The binder covers a largely hydrophobic patch on a DUF2158 domain-containing protein from Burkholderiaceae: a loop of proline, valine, leucine and phenylalanine, beside strands bearing tryptophans and a methionine.

Target: MRLPRRLTRRAKPAYRSGDVLKLKSGGRPMTVTWSGPVLFAPGNWLICQWFSDAGELRQEMFPEETLERASHMAAA

Starting antibody Fv: VH: EVQLVQSGAEVKKPGASVKVSCKASGYTITDYDMHWVRQAPGQGLEWIGGIDPEYGQAIYRRKFQGRVTMTADTSTSTVYMELSSLRSEDTAVYYCARGDYSNLDYWGQGTLVTVSS VL: DVQVTQSPSSLSASVGDRVTITCRSSQSLSSPSAIYFPSWYLHKPGKAPQLLIYEASKRASGVPDRFSGSGSGTDFTLTISSLQPEDFATYYCMQASPLYATFGQGTKVEIK

In silico complex, binder last:
Amino acid sequence: MRLPRRLTRRAKPAYRSGDVLKLKSGGRPMTVTWSGPVLFAPGNWLICQWFSDAGELRQEMFPEETLERASHMAAA
Amino acid sequence: EVQLVQSGAEVKKPGASVKVSCKASGYTITDYDMHWVRQAPGQGLEWIGGIDPEYGQAIYRRKFQGRVTMTADTSTSTVYMELSSLRSEDTAVYYCARGDYSNLDYWGQGTLVTVSS
Amino acid sequence: DVQVTQSPSSLSASVGDRVTITCRSSQSLSSPSAIYFPSWYLHKPGKAPQLLIYEASKRASGVPDRFSGSGSGTDFTLTISSLQPEDFATYYCMQASPLYATFGQGTKVEIK
């Protein structure tokens, strides 16, 4: 018998649309445009947008656990 | 044995709505997602969206956002898809399919929806 | 959204032939390329689609050994090692981001 993939309780989402985050590994701030559970992977995911060095709008999905809130001190 | 049995064919006029049902048996529907996929005449398969029946949470392909609603009734093991503001381009066979992430392993028999003036 | 292109769109082959179908995701500058578990389906007129391959290379229950899947990244392949009369059908790959799924346009396999 196969165990259901949903046996682990879904964690409460930590972030929402409009939040400004960055990768825990570093990088520039990104704006969340969507967050929530998904159909094709476990856990909560985010869609984030940012501008590249060339000024192009970029968008990517990230697992929630790879992100953290961006520092407000970076403006100095 | 897993089975997905869909409601019968529908004929609709442009601007109307259609609601297709998918009754599941042979498994606990809250353990899997349910997806809806359609095929218009002469066209390929097109994923419409899916629902987590445990929480009633649905995700829709952007082109259907605002026109589609997916719901689940766990007490009857039935999932529904309602498509509103029908156009002739919505004429298709509509399938429900059980989802184990990207593995759509069991499919309903299909429901022909015809939209004509 | 990710676009998925199959190649070829159609082919004719004889019983016993080796058939290879490819599936490639396309990407825009702002699109994610997080296709990680493609699956392959067989579809015959008047019948529901049937899962053949999941997680790129695993055969679904009851699927004959002549069907195999391979590939990585954005490029995946379905191979039928020795085509049988019952294999004429349209074949679809499906690739997914975490949020959305996209089917390829299909490959119609016709028996000569």
């Amino acid at each position: 018998m196969r165990l259901p993939r949903r046996l682990t309780r879904r964690a409460k989402p930590a972030y929402r649309s409009g939040d400004v985050l960055k990768l825990k590994s570093g990088g520039r701030p990104m704006t969340v445009t969507w967050s929530g559970p998904v159909l094709f992977a476990p856990g909560n995911w985010l869609i984030c947008q940012w501008f590249s060095d060339a000024g192009e709008l970029r968008q990517e999905m990230f697992p929630e656990e790879t992100l953290e809130r961006a520092s407000h001190m970076a403006a100095a | 044995e897993v089975q997905l049995v869909q409601s019968g064919a529908e004929v609709k006029k442009p601007g109307a709505s259609v609601k297709v049902s998918c009754k599941a048996s042979g498994y606990t529907i809250t353990d899997y997602d349910m997806h809806w996929v359609r095929q218009a005449p002469g066209q390929g398969l097109e994923w419409i969206g899916g629902i987590d029946p445990e929480y009633g949470q649905a995700i829709y392909r952007r082109k259907f956002q605002g026109r589609v609603t997916m719901t689940a009734d766990t007490s009857t093991s039935t999932v529904y898809m309602e498509l509103s503001s029908l156009r002739s381009e919505d004429t298709a066979v509509y399938y429900c399919a059980r989802g184990d992430y990207s593995n759509l392993d069991y499919w309903g028999q299909g429901t022909l929806v015809t939209v004509s003036s | 959204d990710v676009q998925v292109t199959q190649s070829p769109s159609s082919l004719s082959a004889s019983v016993g032939d080796r058939v290879t179908i490819t599936c490639r995701s396309s990407q825009s500058l702002s699109s994610p390329s997080a296709i990680y578990f493609p699956s392959w389906y067989l579809h015959k007129p008047g019948k529901a689609p049937q899962l053949l391959i999941y997680e790129a290379s695993k055969r679904a229950s009851g699927v004959p050994d002549r069907f195999s899947g391979s590939g990585s990244g954005t490029d995946f392949t379905l191979t039928i090692s020795s085509l049988q009369p019952e294999d004429f059908a349209t074949y679809y790959c499906m690739q997914a981001s975490p949020l959305y799924a996209t089917f390829g346009q299909g490959t119609k396999v016709e028996i000569k």

Every structure and outcome here is computed, with nothing measured in a lab. Binder residues carry VH or VL, unprefixed residues belong to the target, and numbering is sequential along each chain.

Initially, VH H35 and VH W47 cradle L39 and F40. VL P98 rests against V38, W45 and M61 and forms backbone hydrogen bonds with L39 and F40.

## Step 1: Two aspartates

Problem: What does VH D52Q + VH D105E do?

Solution: Computed binding goes up, and the pair becomes the running best. In CDR-H2, VH D52 has no stable partner, whereas glutamine hydrogen-bonds to the V38 backbone and touches L39. A neutral amide may suit this loop better. VH 105 stays unengaged, although neither edit is tested alone.

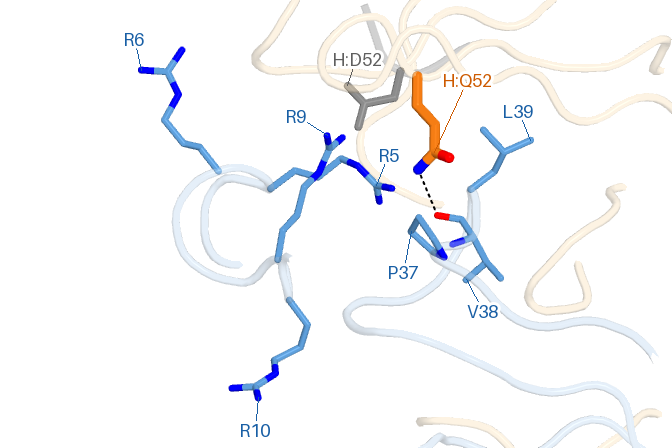
VH D52Q, with the old side chain gray, the new one orange, and target residues including V38 and L39 blue. In every panel, a dashed line is a polar contact in that particular model; the discussion ignores those that don't recur across predictions.

## Step 2: Valine and serine

Problem: How does VH D33V + VL Y100S fare?

Solution: It is predicted to be tolerated, leaving the running best unchanged. Valine in CDR-H1 gives up a salt bridge to R5 but still meets L39, suggesting the bridge is dispensable. VL 100 only grazes F40 either way.

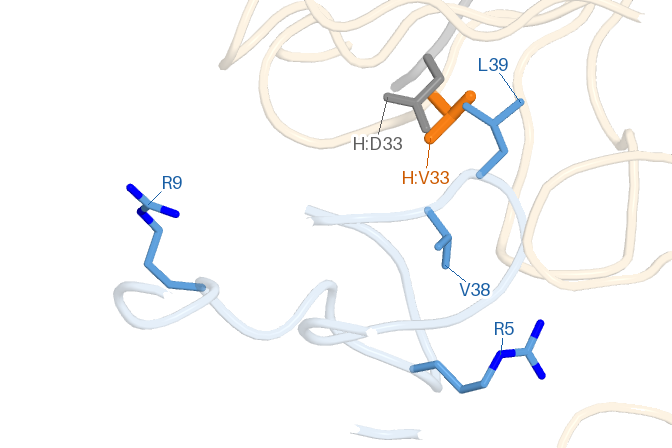
VH D33V with R5 and L39.

## Step 3: Aspartate and threonine

Problem: What about VH Q52D + VL Y100T?

Solution: The predicted effect is negative, and both are dropped. Aspartate trades the V38 and L39 contacts for salt bridges with R6 and R9, apparently a poor exchange. VL 100 remains marginal to F40.

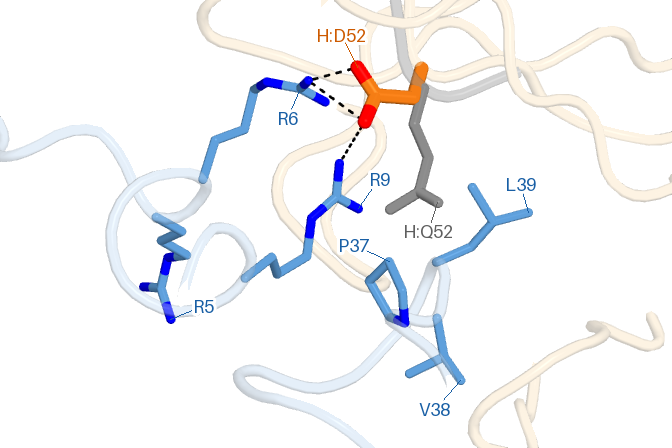
VH Q52D with R6, R9, V38 and L39.

## Step 4: A ring in CDR-H2

Problem: What comes of VH Q57F?

Solution: Computed binding holds level, so the edit is not kept. Glutamine skims W34 and P37, while phenylalanine lies against P37, V38 and L39. However, VH Q52 loses its hold on V38 and L39, which may cancel the gain.

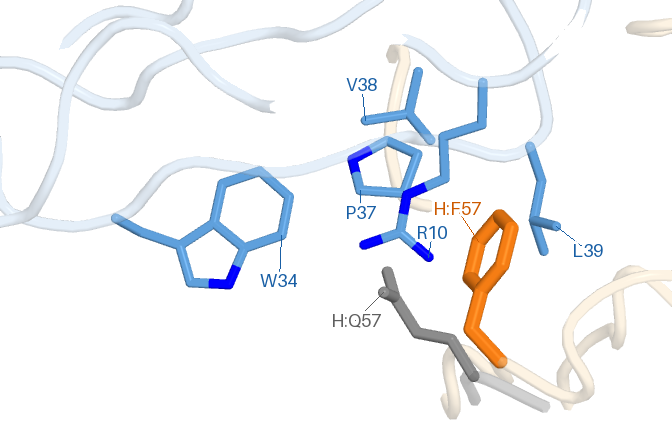
VH Q57F with P37, V38 and L39.

## Step 5: Two tryptophans

Problem: How does VL A34W + VL P98W compare?

Solution: It comes out far behind in the prediction and is discarded. No reliable bound structure emerges. VL A34 has no regular contact to lose, so the likelier cause is a bulky indole in the proline's place among V38, W45 and M61.

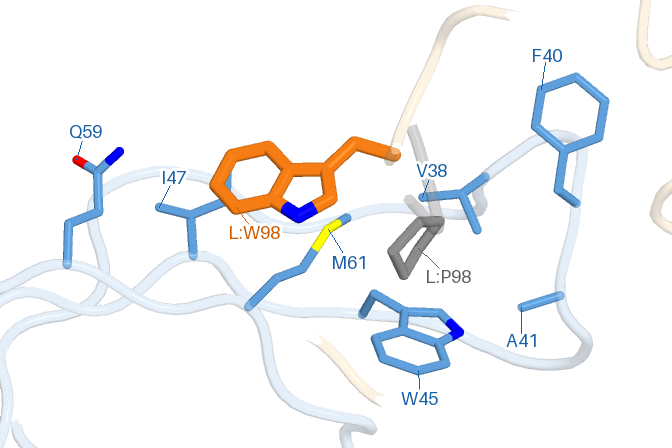
VL P98W with V38, W45 and M61.

## Step 6: Lysine and phenylalanine

Problem: What follows from VH D33K + VH Y101F?

Solution: The modelled interaction gets weaker, and neither stays. Lysine keeps L39 but cannot pair with the positive R5. In CDR-H3, phenylalanine retains A41 and P42 while losing the tyrosine's contacts with R2, R5 and F40. Either edit could be responsible.

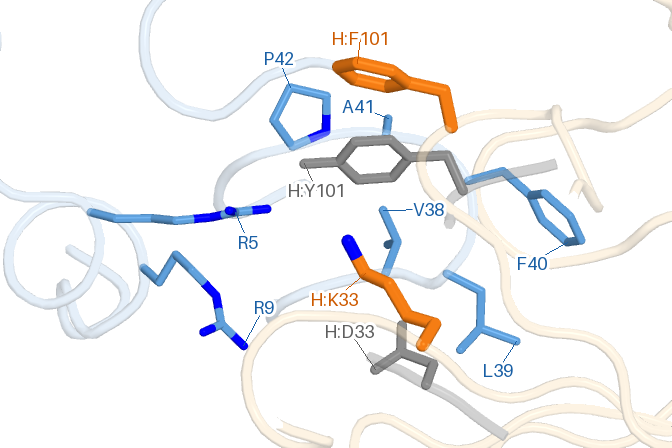
VH D33K + VH Y101F with R5, L39, F40 and P42.

## Step 7: Shorter side chains

Problem: Where does VH Q52N + VH E54D land?

Solution: The prediction is about even, so the running best stands. Asparagine hydrogen-bonds to R9 in place of the V38 backbone, perhaps an equal trade. VH 54 goes from brushing R9 to having no lasting partner.

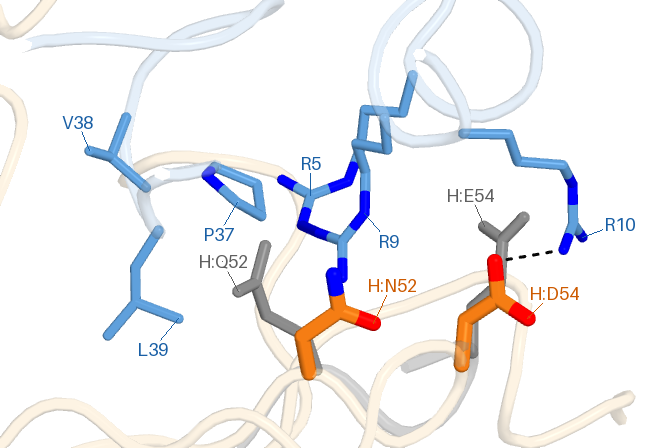
VH Q52N + VH E54D with R9, V38 and L39.

## Step 8: Tyrosine and glycine

Problem: What is the effect of VH S102Y + VL A34G?

Solution: The pair is predicted to be damaging and is set aside. VH 102 swaps a faint touch on F40 for one on P42, and VH D33 loses its R5 bridge. VL 34 stays unengaged, though glycine might loosen CDR-L1. The contacts give no clear cause.

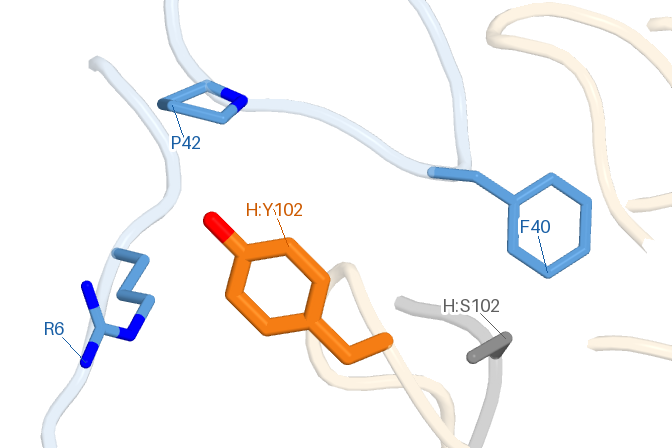
VH S102Y with F40 and P42.

## Step 9: Two tyrosines

Problem: What happens with VH D33Y + VL A101Y?

Solution: Computed binding goes down sharply, ruling out the pair. The original residues sit against the central loop, VH D33 at L39 and VL A101 at F40. Large rings may not fit there, but the new complex is too uncertain to tell.

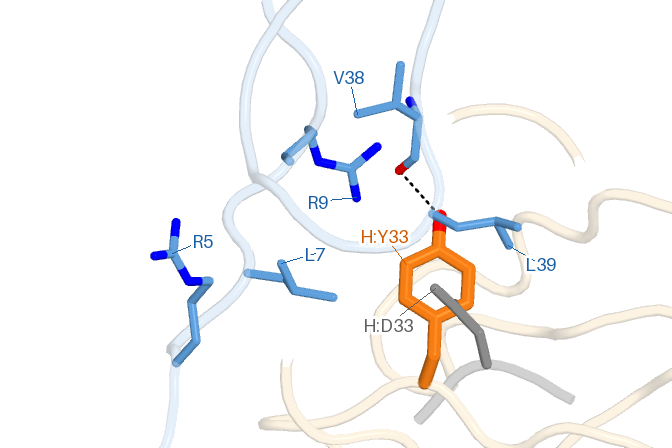
VH D33Y with R5 and L39.

## Step 10: Charges in CDR-L3

Problem: How does VL S97D + VL P98K do?

Solution: It comes out behind in the prediction and is dropped. Lysine keeps W45, M61 and the F40 backbone bond, but loses V38 and the L39 backbone bond, plausibly the main cost. VL L99 also parts from W34, while VL 97 still just grazes F40.

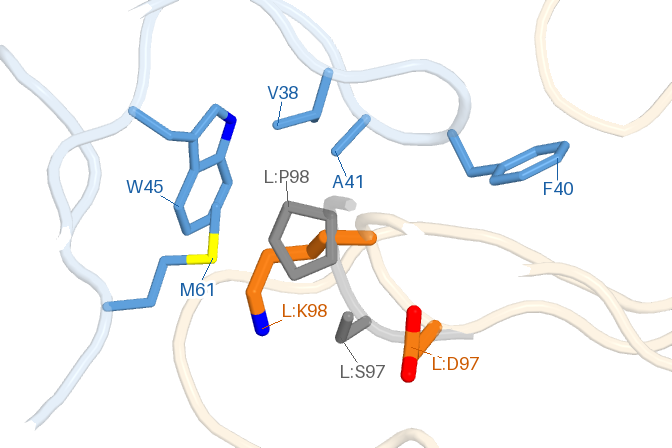
VL S97D + VL P98K with V38, F40, W45 and M61.

## Step 11: Branched side chains

Problem: What does VH Q57I + VL P98V change?

Solution: The predicted effect is negative, so neither is retained. Isoleucine settles against P37, and valine preserves the proline's hydrophobic contacts while adding A41. Yet the L39 backbone bond disappears again, suggesting that proline's rigid geometry matters.

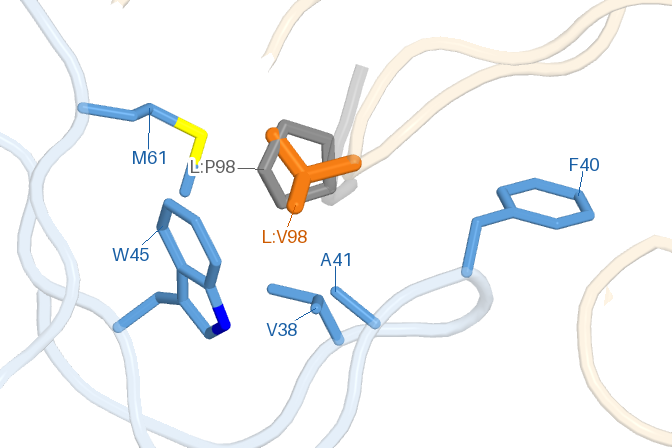
VL P98V with V38, A41, W45 and M61.

## Step 12: Moving a charge

Problem: What results from VH E54L + VL S30D?

Solution: The modelled interaction is essentially unchanged, as is the running best. Like glutamate, leucine only brushes the target's arginines, and VL 30 stays out of contact. VH D33 gains a bridge to R6 without evident benefit.

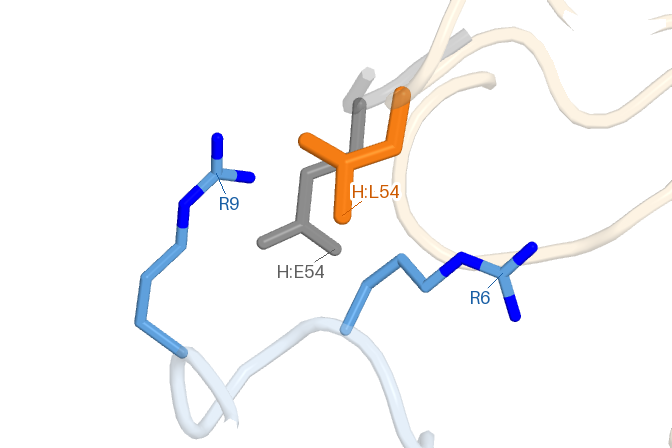
VH E54L with R6 and R9.

## Step 13: Isoleucine and methionine

Problem: How does VH S102I + VL K58M turn out?

Solution: Computed binding goes down, and both are left out. Isoleucine meets F40 more fully than serine, VH Y101 gains L3 and P4, and VL 58 in CDR-L2 remains unengaged. These contacts do not explain the decline.

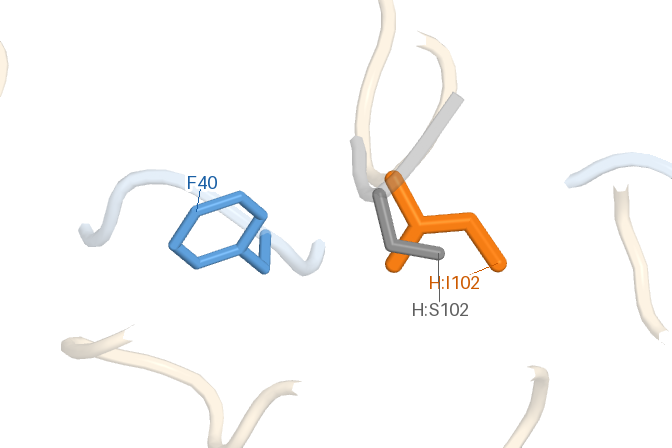
VH S102I with F40.

## Step 14: Tyrosine in, tyrosine out

Problem: What about VH Q57Y + VH Y101E?

Solution: It is predicted to be severely damaging and is discarded, with no dependable structure to inspect. Since VH 57 tolerates phenylalanine, suspicion falls on VH Y101E, which puts a charge where a ring covers F40, A41 and P42.

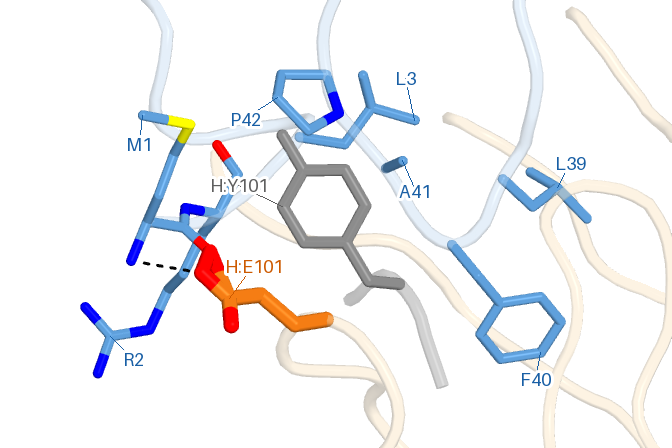
VH Y101E with F40, A41 and P42.

## Step 15: Methionine and threonine

Problem: Where does VH Q52M + VL Y100T land?

Solution: It comes out ahead in the prediction and becomes the running best. Methionine replaces the V38 hydrogen bond and L39 contact with nonpolar packing against P37 and V38, while VH D33 loses its R5 bridge. VL T100 hardly meets F40. Step 3 differs only at VH 52, so methionine is favored over aspartate there.

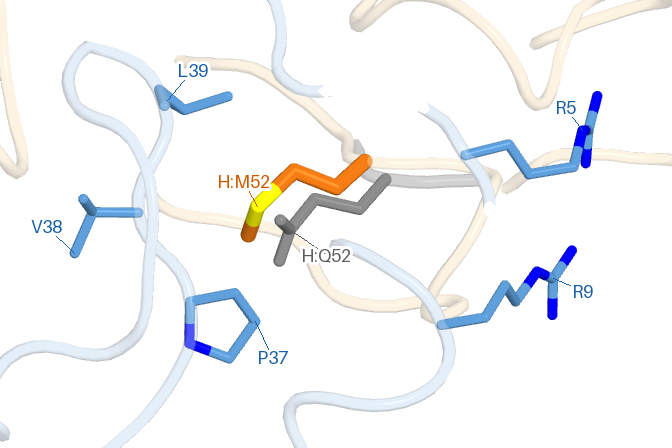
VH Q52M with P37, V38 and L39.

## Step 16: A shorter acid

Problem: What does VH E54D do alone?

Solution: The modelled interaction gets stronger, giving a new running best. Glutamate merely brushes R9, but aspartate forms a salt bridge with R10, which now also meets VH D33 and VH M52. VL Y36 gains W45. The same edit brings no net gain in step 7, so its value may depend on its neighbors.

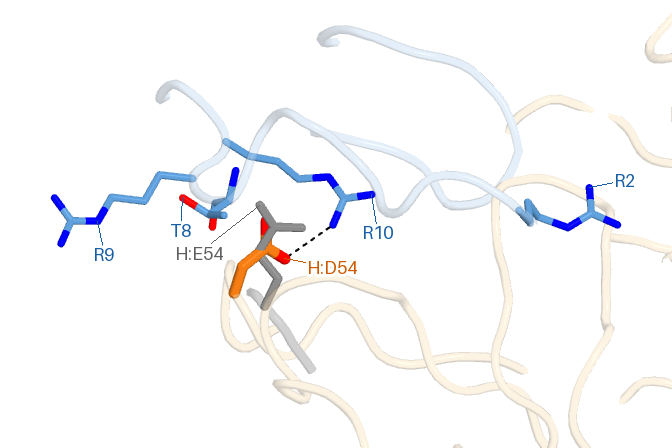
VH E54D with R9 and R10.

## Step 17: An indole in CDR-H2

Problem: How does VH M52W fare?

Solution: The predicted effect is strongly negative, so methionine stays. Tryptophan keeps P37 but leaves R10 and V38 for R5 and R9. VH D33 and VH Y55 lose R10 too, and VL S31 loses its hydrogen bond to E60. The rigid bulk probably disturbs the wider fit.

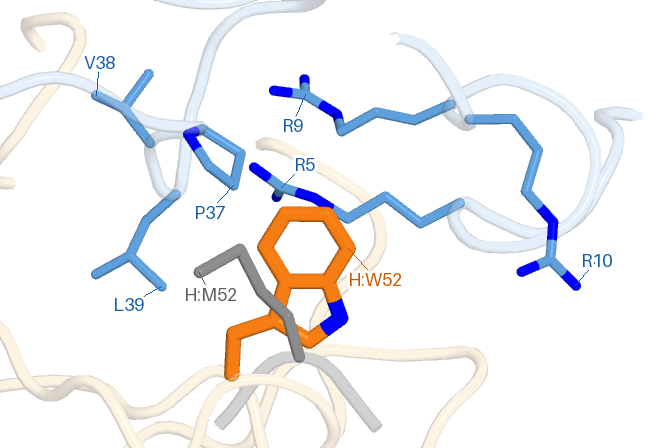
VH M52W with R5, R9, R10, P37 and V38.

## What this target wants

The overall best is the step 16 design, carrying VH D52M + VH E54D + VH D105E + VL Y100T. It comes out far ahead of the start in the prediction, with moderate confidence in its interface.

Final design: VH: EVQLVQSGAEVKKPGASVKVSCKASGYTITDYDMHWVRQAPGQGLEWIGGIMPDYGQAIYRRKFQGRVTMTADTSTSTVYMELSSLRSEDTAVYYCARGDYSNLEYWGQGTLVTVSS VL: DVQVTQSPSSLSASVGDRVTITCRSSQSLSSPSAIYFPSWYLHKPGKAPQLLIYEASKRASGVPDRFSGSGSGTDFTLTISSLQPEDFATYYCMQASPLTATFGQGTKVEIK

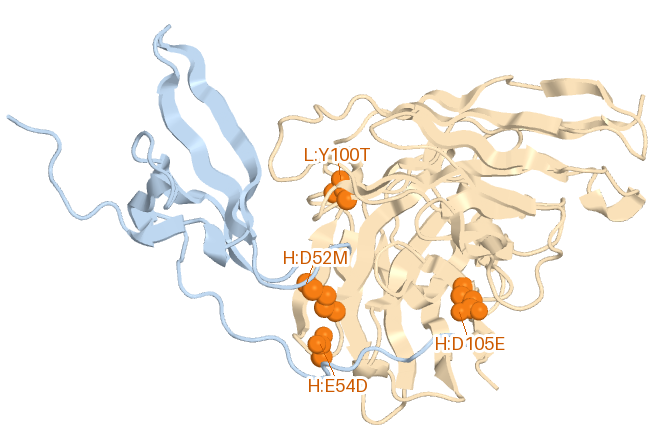
The final complex, with the target pale blue, the binder pale orange, and side chains that differ from the start as orange spheres.

The predictions favor a close hydrophobic fit around the loop from P37 to P42. That means proline at VL 98 for backbone pairing, tyrosine at VH 101 over F40, A41 and P42, and probably a small residue at VL 101. VH H35, VH W47, VH I59 and VL L99 also line the interface, though no edit tests them.

In CDR-H2, they favor flexible, nonpolar methionine at VH 52 and aspartate at VH 54, which joins VH D33 around R10. They disfavor tryptophan or aspartate at VH 52. Paired edits also caution against replacing VL P98 or VH Y101, enlarging VH S102, and placing lysine or tyrosine at VH 33. Extra contacts alone do not reliably raise computed binding.